Researcher: I'm looking at a bacterial protein, the Activator of Hsp90 ATPase homologue 1/2-like C-terminal domain-containing protein, and a 63-residue minibinder against it. The site poses a mixed problem. Tryptophan, tyrosine and phenylalanine side chains offer a greasy surface, but aspartates and a glutamate surround them, with a lysine close by. A binder has to cover the aromatics without leaving the acids unanswered. These are the chains I start from.
Target sequence: MPKTIKQSVVLKGSPHQVYEMLMDEKIHAAFTGAGAKISRKKGGKFTAWDDYIEGTNLELVPDEKIVQKWRASDWPEGEYSEATFEMEKTKGGTKLTFTQTGMPDGNYADIKKGWVEFYWEPMEKFLGK
Starting binder: MKKLSFRATLKARQIARKFGFKVKKLERLEKGAIVYDDKGNALVIIFFDDEDLDNVTIIRIRR

Modeller: One caution first: the structures and the effects on binding all come from a structure prediction model's view of the interface, and none of it is measured. In the starting model, the binder's first helix does most of the work. Its Phe6 and Leu10 lie on the target's aromatics, Arg7 faces the target's Asp110 and Glu117, and Arg17 pairs with the target's Asp50.

Researcher: I'll begin away from the contacts. Binder Val35 sits on the second strand and touches nothing on the target. So if I introduce V35A, does binding go down?

Modeller: No, it is predicted to go up, plainly, so Ala35 is carried into the reference. Ala35 doesn't touch the target either. Elsewhere, binder Lys22 now reaches the target's Asp50 and Asp51, while Val23, Arg17 and Arg28 each lose a contact. That mixed exchange doesn't really explain the gain.

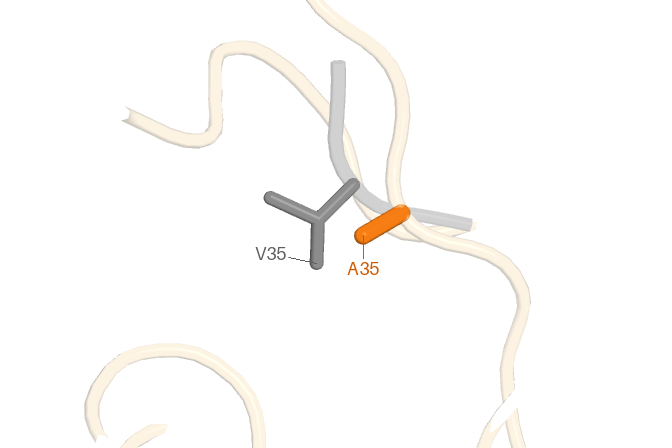
Close-up of V35A, with the old side chain in gray and the new one in orange; no target residue is close enough to be drawn in blue. The close-ups each come from a single predicted structure, whose polar contacts are dashed; a bond that most other predictions lack is treated as absent in the text.

Researcher: Next, three substitutions together. Leu4, in a loop, only grazes the target's Asp74. Arg13, on the helix, lies against Trp49 and Tyr52 and hydrogen-bonds to the backbone of Asp50. Phe48, in a loop, has no target contact. Thinking about L4F, R13H and F48T for the binder. Worth it?

Modeller: Probably not; binding is predicted to fall, and the reference stays as it was. His13 still covers Trp49 and Tyr52, and its hydrogen bond moves to the backbone of Trp49. Phe4 and Thr48 touch nothing, and Lys22 loses both aspartates. With three substitutions at once, the contacts can't say which one costs binding.

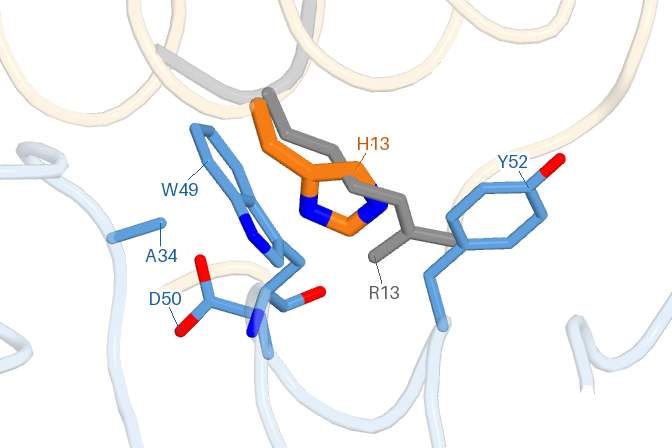
Close-up of R13H from the set with L4F and F48T, with the target's Ala34, Trp49, Asp50 and Tyr52.

Researcher: Then I take the histidine alone, replacing the same Arg13 with its aromatic and backbone contacts. Tell me whether the R13H variant gains or loses affinity for the target.

Modeller: Neither; affinity is predicted to be about unchanged, and the reference keeps Arg13. His13 lies on Trp49 and Tyr52 and hydrogen-bonds to the Trp49 backbone and to Asp50. Both side chains can be polar and still lie flat on an aromatic, which may be why they are interchangeable here. The previous loss therefore probably needs L4F, F48T or the combination.

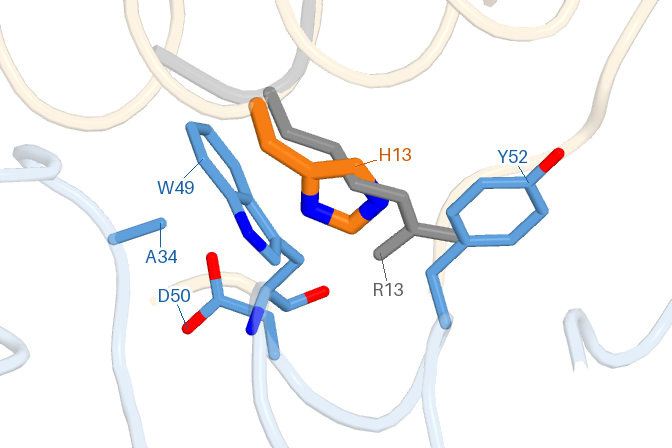
Close-up of R13H alone, with the target's Ala34, Trp49, Asp50 and Tyr52.

Researcher: Lys3, in the loop before the helix, hydrogen-bonds through its side chain to the backbone of the target's Asp74. Does K3F confer improved recognition of the target?

Modeller: No, recognition is predicted to worsen, and by a large margin. The reference is unchanged. Phe3 finds no target contact, and Lys22 also lets go of Asp50 and Asp51. The likely reason is that a greasy ring can't replace a charged, hydrogen-bonding side chain beside an aspartate.

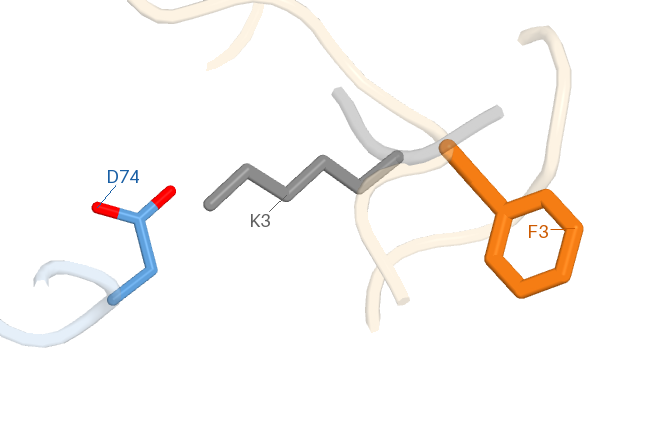
Close-up of K3F, with the target's Asp74.

Researcher: Back to Arg13 on Trp49 and Tyr52, this time with a partner: Ala33, on the second strand, which has no target contact. Does the pair R13H and A33V leave the binding affinity of the binder intact?

Modeller: No, affinity is predicted to increase, plainly. His13 and Val33 both join the reference. His13 holds the Trp49 backbone and lies on Trp49 and Tyr52, while Val33 still touches nothing. Since R13H alone changes little, the gain seems to depend on A33V, alone or in combination, though no contact shows how.

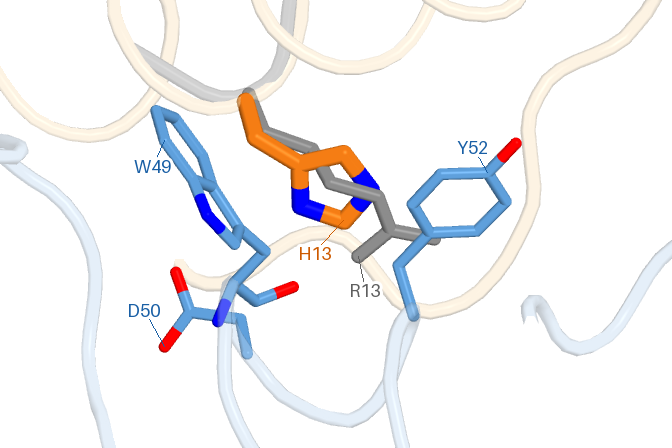
Close-up of R13H from the pair with A33V, with the target's Trp49, Asp50 and Tyr52.

Researcher: Now the middle of the helix. Leu10 lies against Trp49, Tyr52 and Phe118, and His13 sits beside it with the contacts you just gave. So if I introduce L10F and H13S, does binding go down?

Modeller: Yes, it is predicted to drop a long way, and the reference stands. The model no longer places the binder with confidence, so I can't read new contacts. A larger ring at 10 may not fit, and serine is too small to cover the aromatics as histidine does, but the two effects aren't separated.

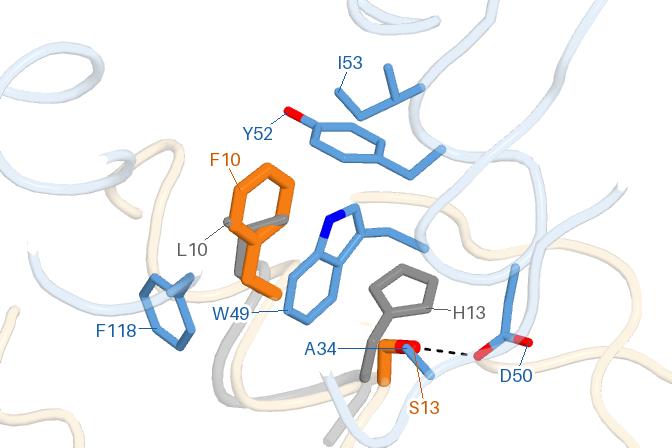
Close-up of L10F and H13S, with the target's Ala34, Trp49, Asp50, Tyr52, Ile53 and Phe118.

Researcher: Arg7 forms salt bridges with the target's Asp110 and Glu117 and lies along Lys113, Gly114 and Phe118. Its backbone also hydrogen-bonds to Asp110. Lys22, in a loop, touches Asp50 and pairs with Asp51. Thinking about R7Q and K22H for the binder. Worth it?

Modeller: Probably not; binding is predicted to fall heavily, and neither is kept. Gln7 still hydrogen-bonds to Asp110 and covers Phe118, but His22 reaches nothing. Glutamine is neutral, so the salt bridges at 7 are gone. That loss of charge pairing is a reasonable suspect, with K22H possibly adding to it.

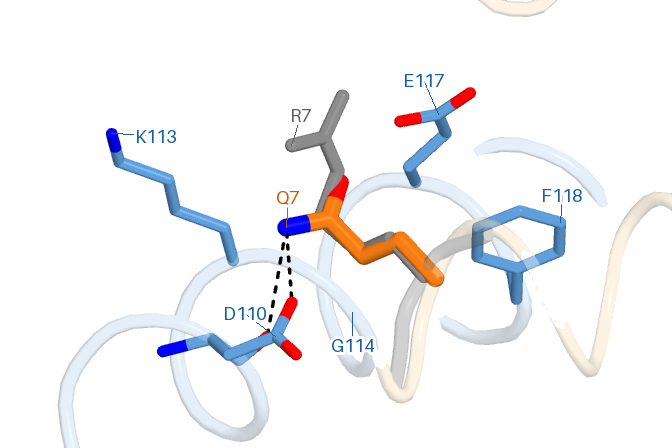
Close-up of R7Q, with the target's Asp110, Lys113, Gly114, Glu117 and Phe118.

Researcher: Asp37 is in a loop and makes no contact with the target. Tell me whether the D37F variant gains or loses affinity for the target.

Modeller: It is predicted to lose affinity, by a large margin, so Asp37 stays. Phe37 makes no target contact either. Lys22 loses Asp50 and Asp51, while Ser5, His13 and Arg17 each pick up a contact. Those shifts don't account for so large a fall.

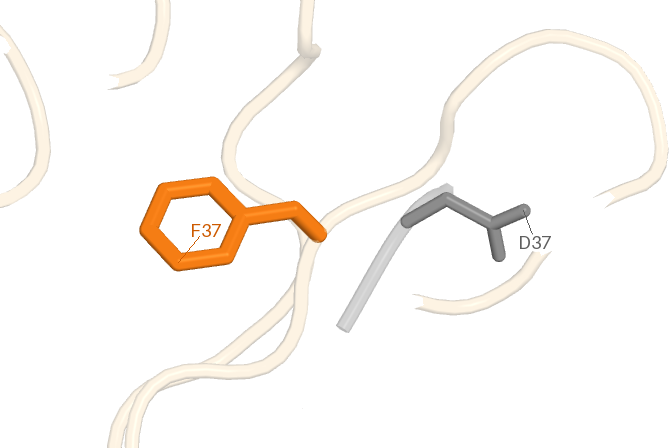
Close-up of D37F, with the old binder laid onto the new pose; no target residue is close enough to be drawn.

Researcher: Gln14, on the helix, hydrogen-bonds through its side chain to the backbone of the target's Thr32 and rests on Trp49 and Phe118. Does Q14V confer improved recognition of the target?

Modeller: No, recognition is predicted to worsen, plainly though not drastically. The reference keeps Gln14. Val14 touches only Trp49. Valine is shorter and can't hydrogen-bond through its side chain, which probably explains the loss of both Thr32 and Phe118.

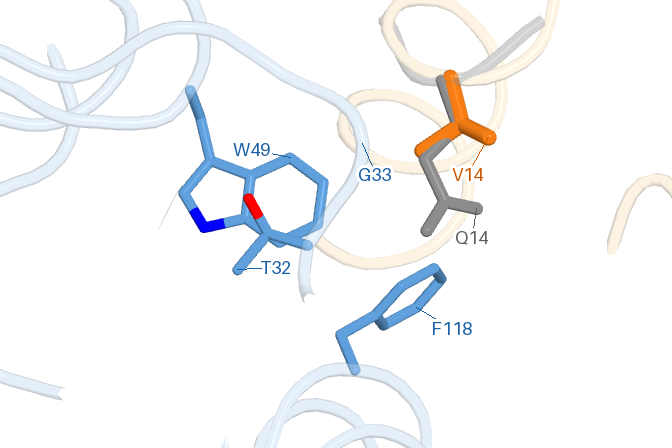
Close-up of Q14V, with the target's Thr32, Gly33, Trp49 and Phe118.

Researcher: A triple set next. Leu10 covers Trp49, Tyr52 and Phe118. Arg17, near the end of the helix, touches Gly33 and pairs with Asp50. Lys22 holds Asp50 and Asp51. Do L10N, R17N and K22H leave the binding affinity of the binder intact?

Modeller: No, affinity is predicted to drop sharply, and the reference is unchanged. The binder's position becomes too uncertain for its contacts to be read. The set puts a polar side chain among aromatics and removes a positive charge facing Asp50, and either could contribute.

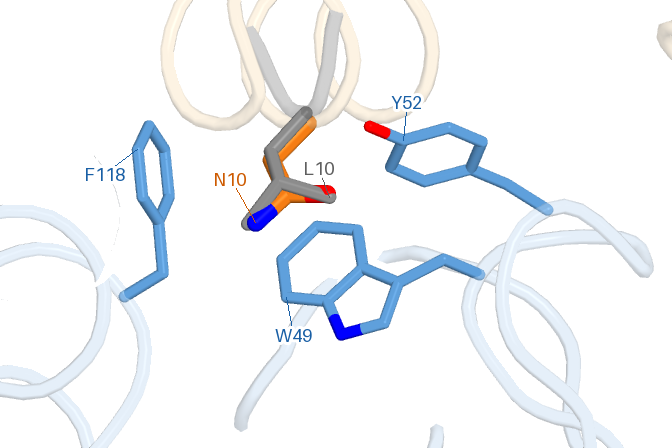
Close-up of L10N, with the target's Trp49, Tyr52 and Phe118.

Researcher: A gentler change at Leu10, then, to another greasy residue, along with the loss of Arg17 and its Asp50 salt bridge. So if I introduce L10I and R17A, does binding go down?

Modeller: Yes, it is predicted to drop far, and both are discarded. Ile10 keeps Trp49, Tyr52 and Phe118, while Ala17 only brushes Gly33 and Ala34. Arg7 also loses its salt bridge with Asp110. The missing charge opposite Asp50 is a likely contributor, though L10I isn't cleared by this test.

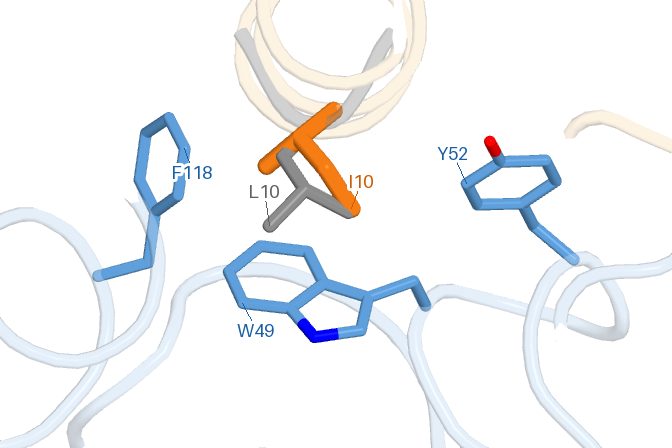
Close-up of L10I, with the target's Trp49, Tyr52 and Phe118.

Researcher: Ser5, just before the helix, comes near the target's Asp110, and Lys11 skims Glu117 and Phe118. Thinking about S5E and K11I for the binder. Worth it?

Modeller: Probably not; a large fall in binding is predicted, and the reference holds. Glu5 gains a backbone hydrogen bond to Asp110, but its negative side chain sits near Asp74. Ile11 rests on Phe118. Repulsion between like charges at 5 is a plausible cause, but the loss of positive charge at 11 comes with it.

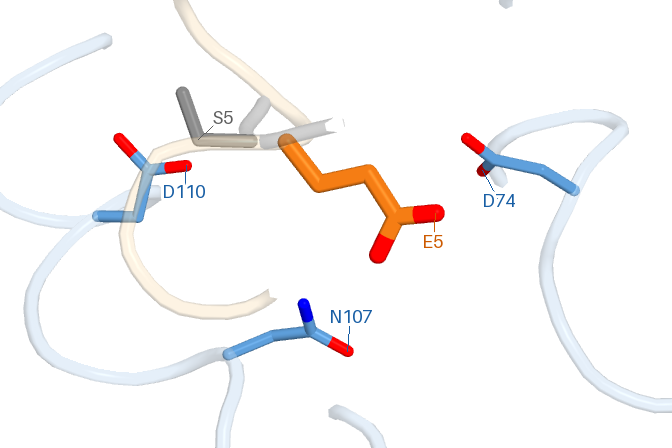
Close-up of S5E, with the target's Asp74, Asn107 and Asp110.

Researcher: Leu4 still only grazes Asp74, and Lys22 touches Asp50 and pairs with Asp51. Tell me whether the variant with L4F and K22R gains or loses affinity for the target.

Modeller: It is predicted to lose affinity, plainly, and neither is kept. Yet Arg22 pairs with both Asp50 and Asp51, and Phe4 comes near Asp110. On contacts alone this looks no poorer than before, so they don't explain the result.

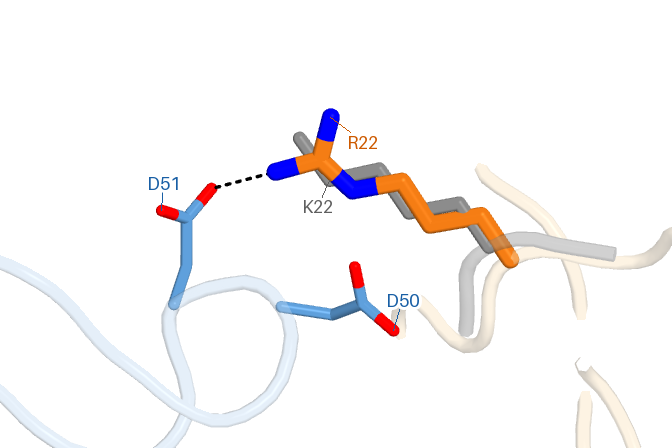
Close-up of K22R, with the target's Asp50 and Asp51.

Researcher: Arg7, with its salt bridges to Asp110 and Glu117, and Leu10, on the three aromatics, now change together. Does the pair R7Q and L10Y confer improved recognition of the target?

Modeller: No, recognition is predicted to worsen greatly, and the reference remains. The binder again has no reliable placement, so there are no new contacts to describe. The pair removes a charge and brings in a bulkier, more polar ring, and their shares can't be divided.

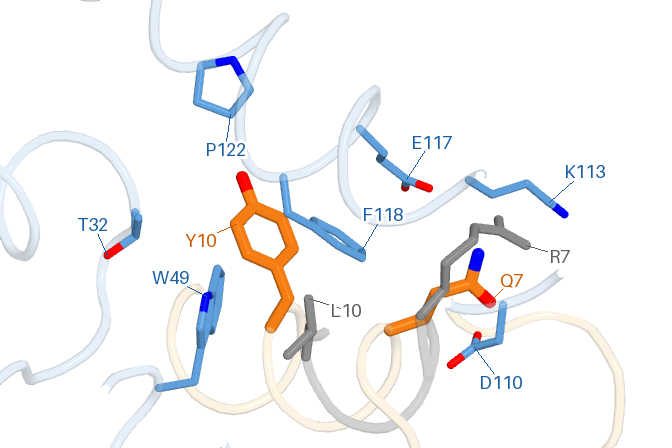
Close-up of R7Q and L10Y, with the target's Thr32, Trp49, Asp110, Lys113, Glu117, Phe118 and Pro122.

Researcher: Position 10 has always changed in company so far. Taken alone, does L10A, which trims the leucine on Trp49, Tyr52 and Phe118, leave the binding affinity of the binder intact?

Modeller: No, affinity is predicted to drop a long way, and Leu10 stays. Ala10 still meets Trp49 and Phe118 but not Tyr52. Around it, Phe6 leaves Trp70, Arg7 loses its salt bridge with Asp110, and His13 loses the Trp49 backbone. Alanine probably fills too little of the space between the aromatics.

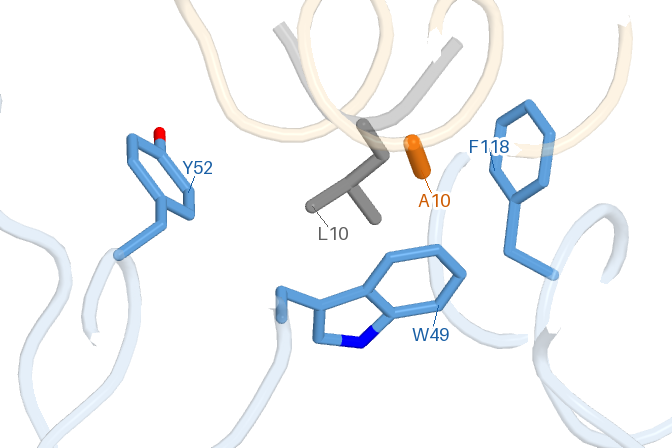
Close-up of L10A, with the target's Trp49, Tyr52 and Phe118.

Researcher: Arg7 has its two acids, and Lys22 has Asp50 and Asp51. So if I introduce R7A and K22P, does binding go down?

Modeller: Yes, it is predicted to drop heavily, and the reference is unchanged. Ala7 keeps the backbone hydrogen bond to Asp110 and touches Phe118, but Pro22 touches nothing. Both substitutions remove a positive charge that faces acids, which likely matters more than the backbone bond that survives.

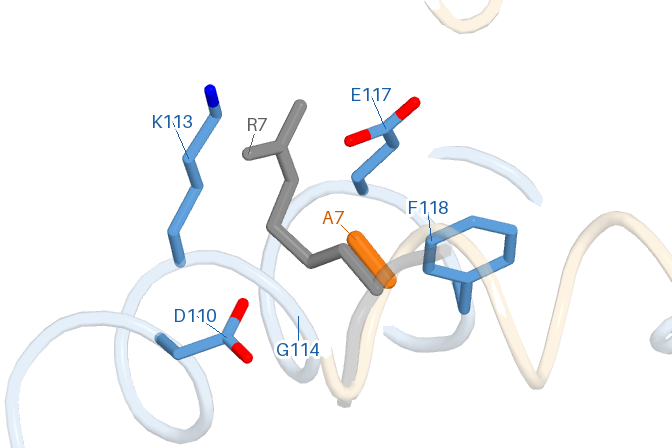
Close-up of R7A, with the target's Asp110, Lys113, Gly114, Glu117 and Phe118.

Researcher: Now a set mostly off the interface. Leu4 grazes Asp74, while Ile34 and Ile61, both on strands, touch nothing on the target. Thinking about L4F, I34Y and I61R for the binder. Worth it?

Modeller: Probably, yes. A plain gain in binding is predicted, and Phe4, Tyr34 and Arg61 enter the reference. Phe4 still only skims Asp74, and the other two remain clear of the target. Binder Glu51 now pairs with the target's Lys113, and Leu53 rests on Phe118. Those contacts may help, but none of the three can be given the credit.

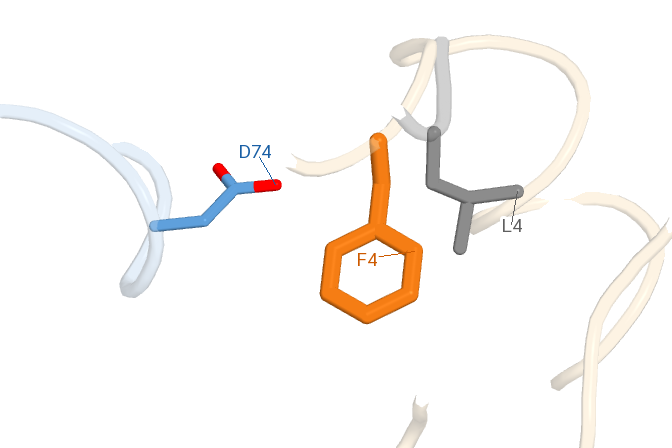
Close-up of L4F, with the target's Asp74.

Researcher: From that reference, Phe4 grazes Asp74, Arg7 pairs with Asp110 and Glu117, and Glu51 pairs with Lys113. Tell me whether the variant with F4M, R7F and E51F gains or loses affinity for the target.

Modeller: It is predicted to lose affinity, by a large margin, so all three are dropped. Phe7 lies on Lys113, Glu117 and Phe118 but pairs with no acid. Met4 and Phe51 touch nothing, and Leu53 leaves Phe118. Greasy rings can't replace the lost salt bridges, which is the likeliest reason, though the shares aren't separated.

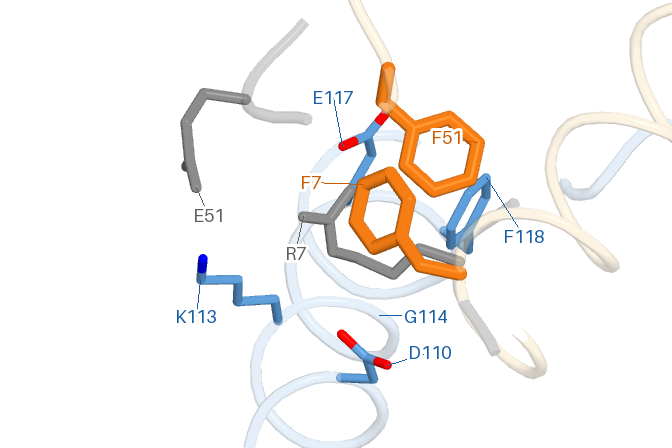
Close-up of R7F and E51F, with the target's Asp110, Lys113, Gly114, Glu117 and Phe118.

Researcher: One more at position 13, where His13 lies on Trp49 and Tyr52 and hydrogen-bonds to the Trp49 backbone. Does H13E confer improved recognition of the target?

Modeller: No, recognition is predicted to worsen by a large margin, and His13 stays. Glu13 keeps only Trp49 and places its negative charge near the target's Asp50. Lys22 also loses both aspartates. Repulsion between like charges is the probable reason.

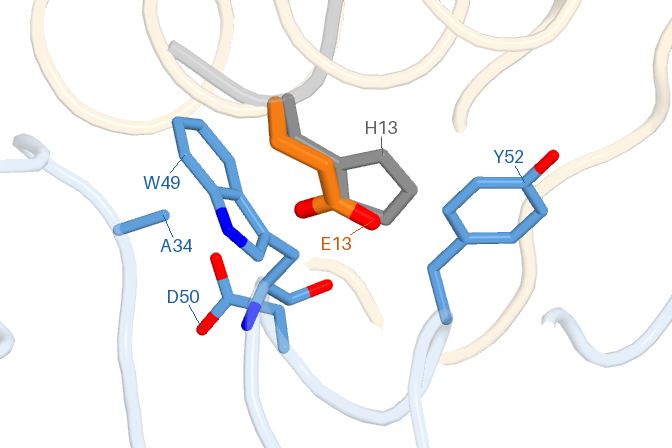
Close-up of H13E, with the target's Ala34, Trp49, Asp50 and Tyr52.

Researcher: Which design stands at the end?

Modeller: The one carrying L4F, R13H, A33V, I34Y, V35A and I61R. It is predicted to bind far better than the starting design, with a confidently modelled interface.
Final binder: MKKFSFRATLKAHQIARKFGFKVKKLERLEKGVYAYDDKGNALVIIFFDDEDLDNVTIIRRRR

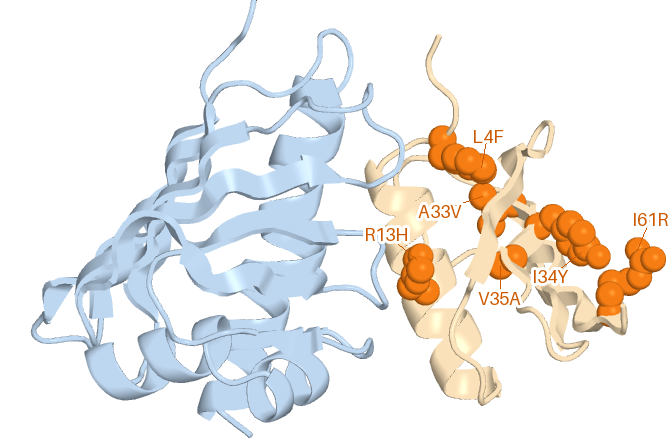
The whole final complex, with the target in pale blue, the binder in pale orange, and the side chains that differ from the start as orange spheres.

Researcher: So what does this target want from a binder?

Modeller: The predictions favor a helix with a greasy centre and positive charge around it. Leucine at 10 is the centre, set among Trp49, Tyr52 and Phe118. Alanine alone fails badly there, and the sets with phenylalanine, tyrosine, asparagine or isoleucine all fall too, though their partners share the blame. Phe6, on Tyr52 and Trp70, is never changed, so its importance is only presumed.

Researcher: And around that centre?

Modeller: Position 7 favors arginine, facing Asp110 and Glu117. Glutamine, alanine and phenylalanine all accompany large predicted losses, always with other substitutions. Lysine at 3, beside Asp74, and glutamine at 14, reaching Thr32, are each supported by a single substitution. Arginine at 17, opposite Asp50, looks useful but is never tested alone. At 13, arginine and histidine are about equal, and glutamate is poor. Lysine at 22 is less certain: its contacts with Asp50 and Asp51 come and go, and they vanish with R13H alone at no predicted cost.

Researcher: What should I avoid?

Modeller: Avoid negative charge facing Asp50, and probably near Asp74 too. Avoid swapping the charged residues that meet the acids for greasy ones. And don't treat positions off the interface as neutral: V35A is predicted to help and D37F to hurt, though neither residue touches the target. The sets containing A33V, or I34Y with I61R, also gain, for reasons the contacts leave open.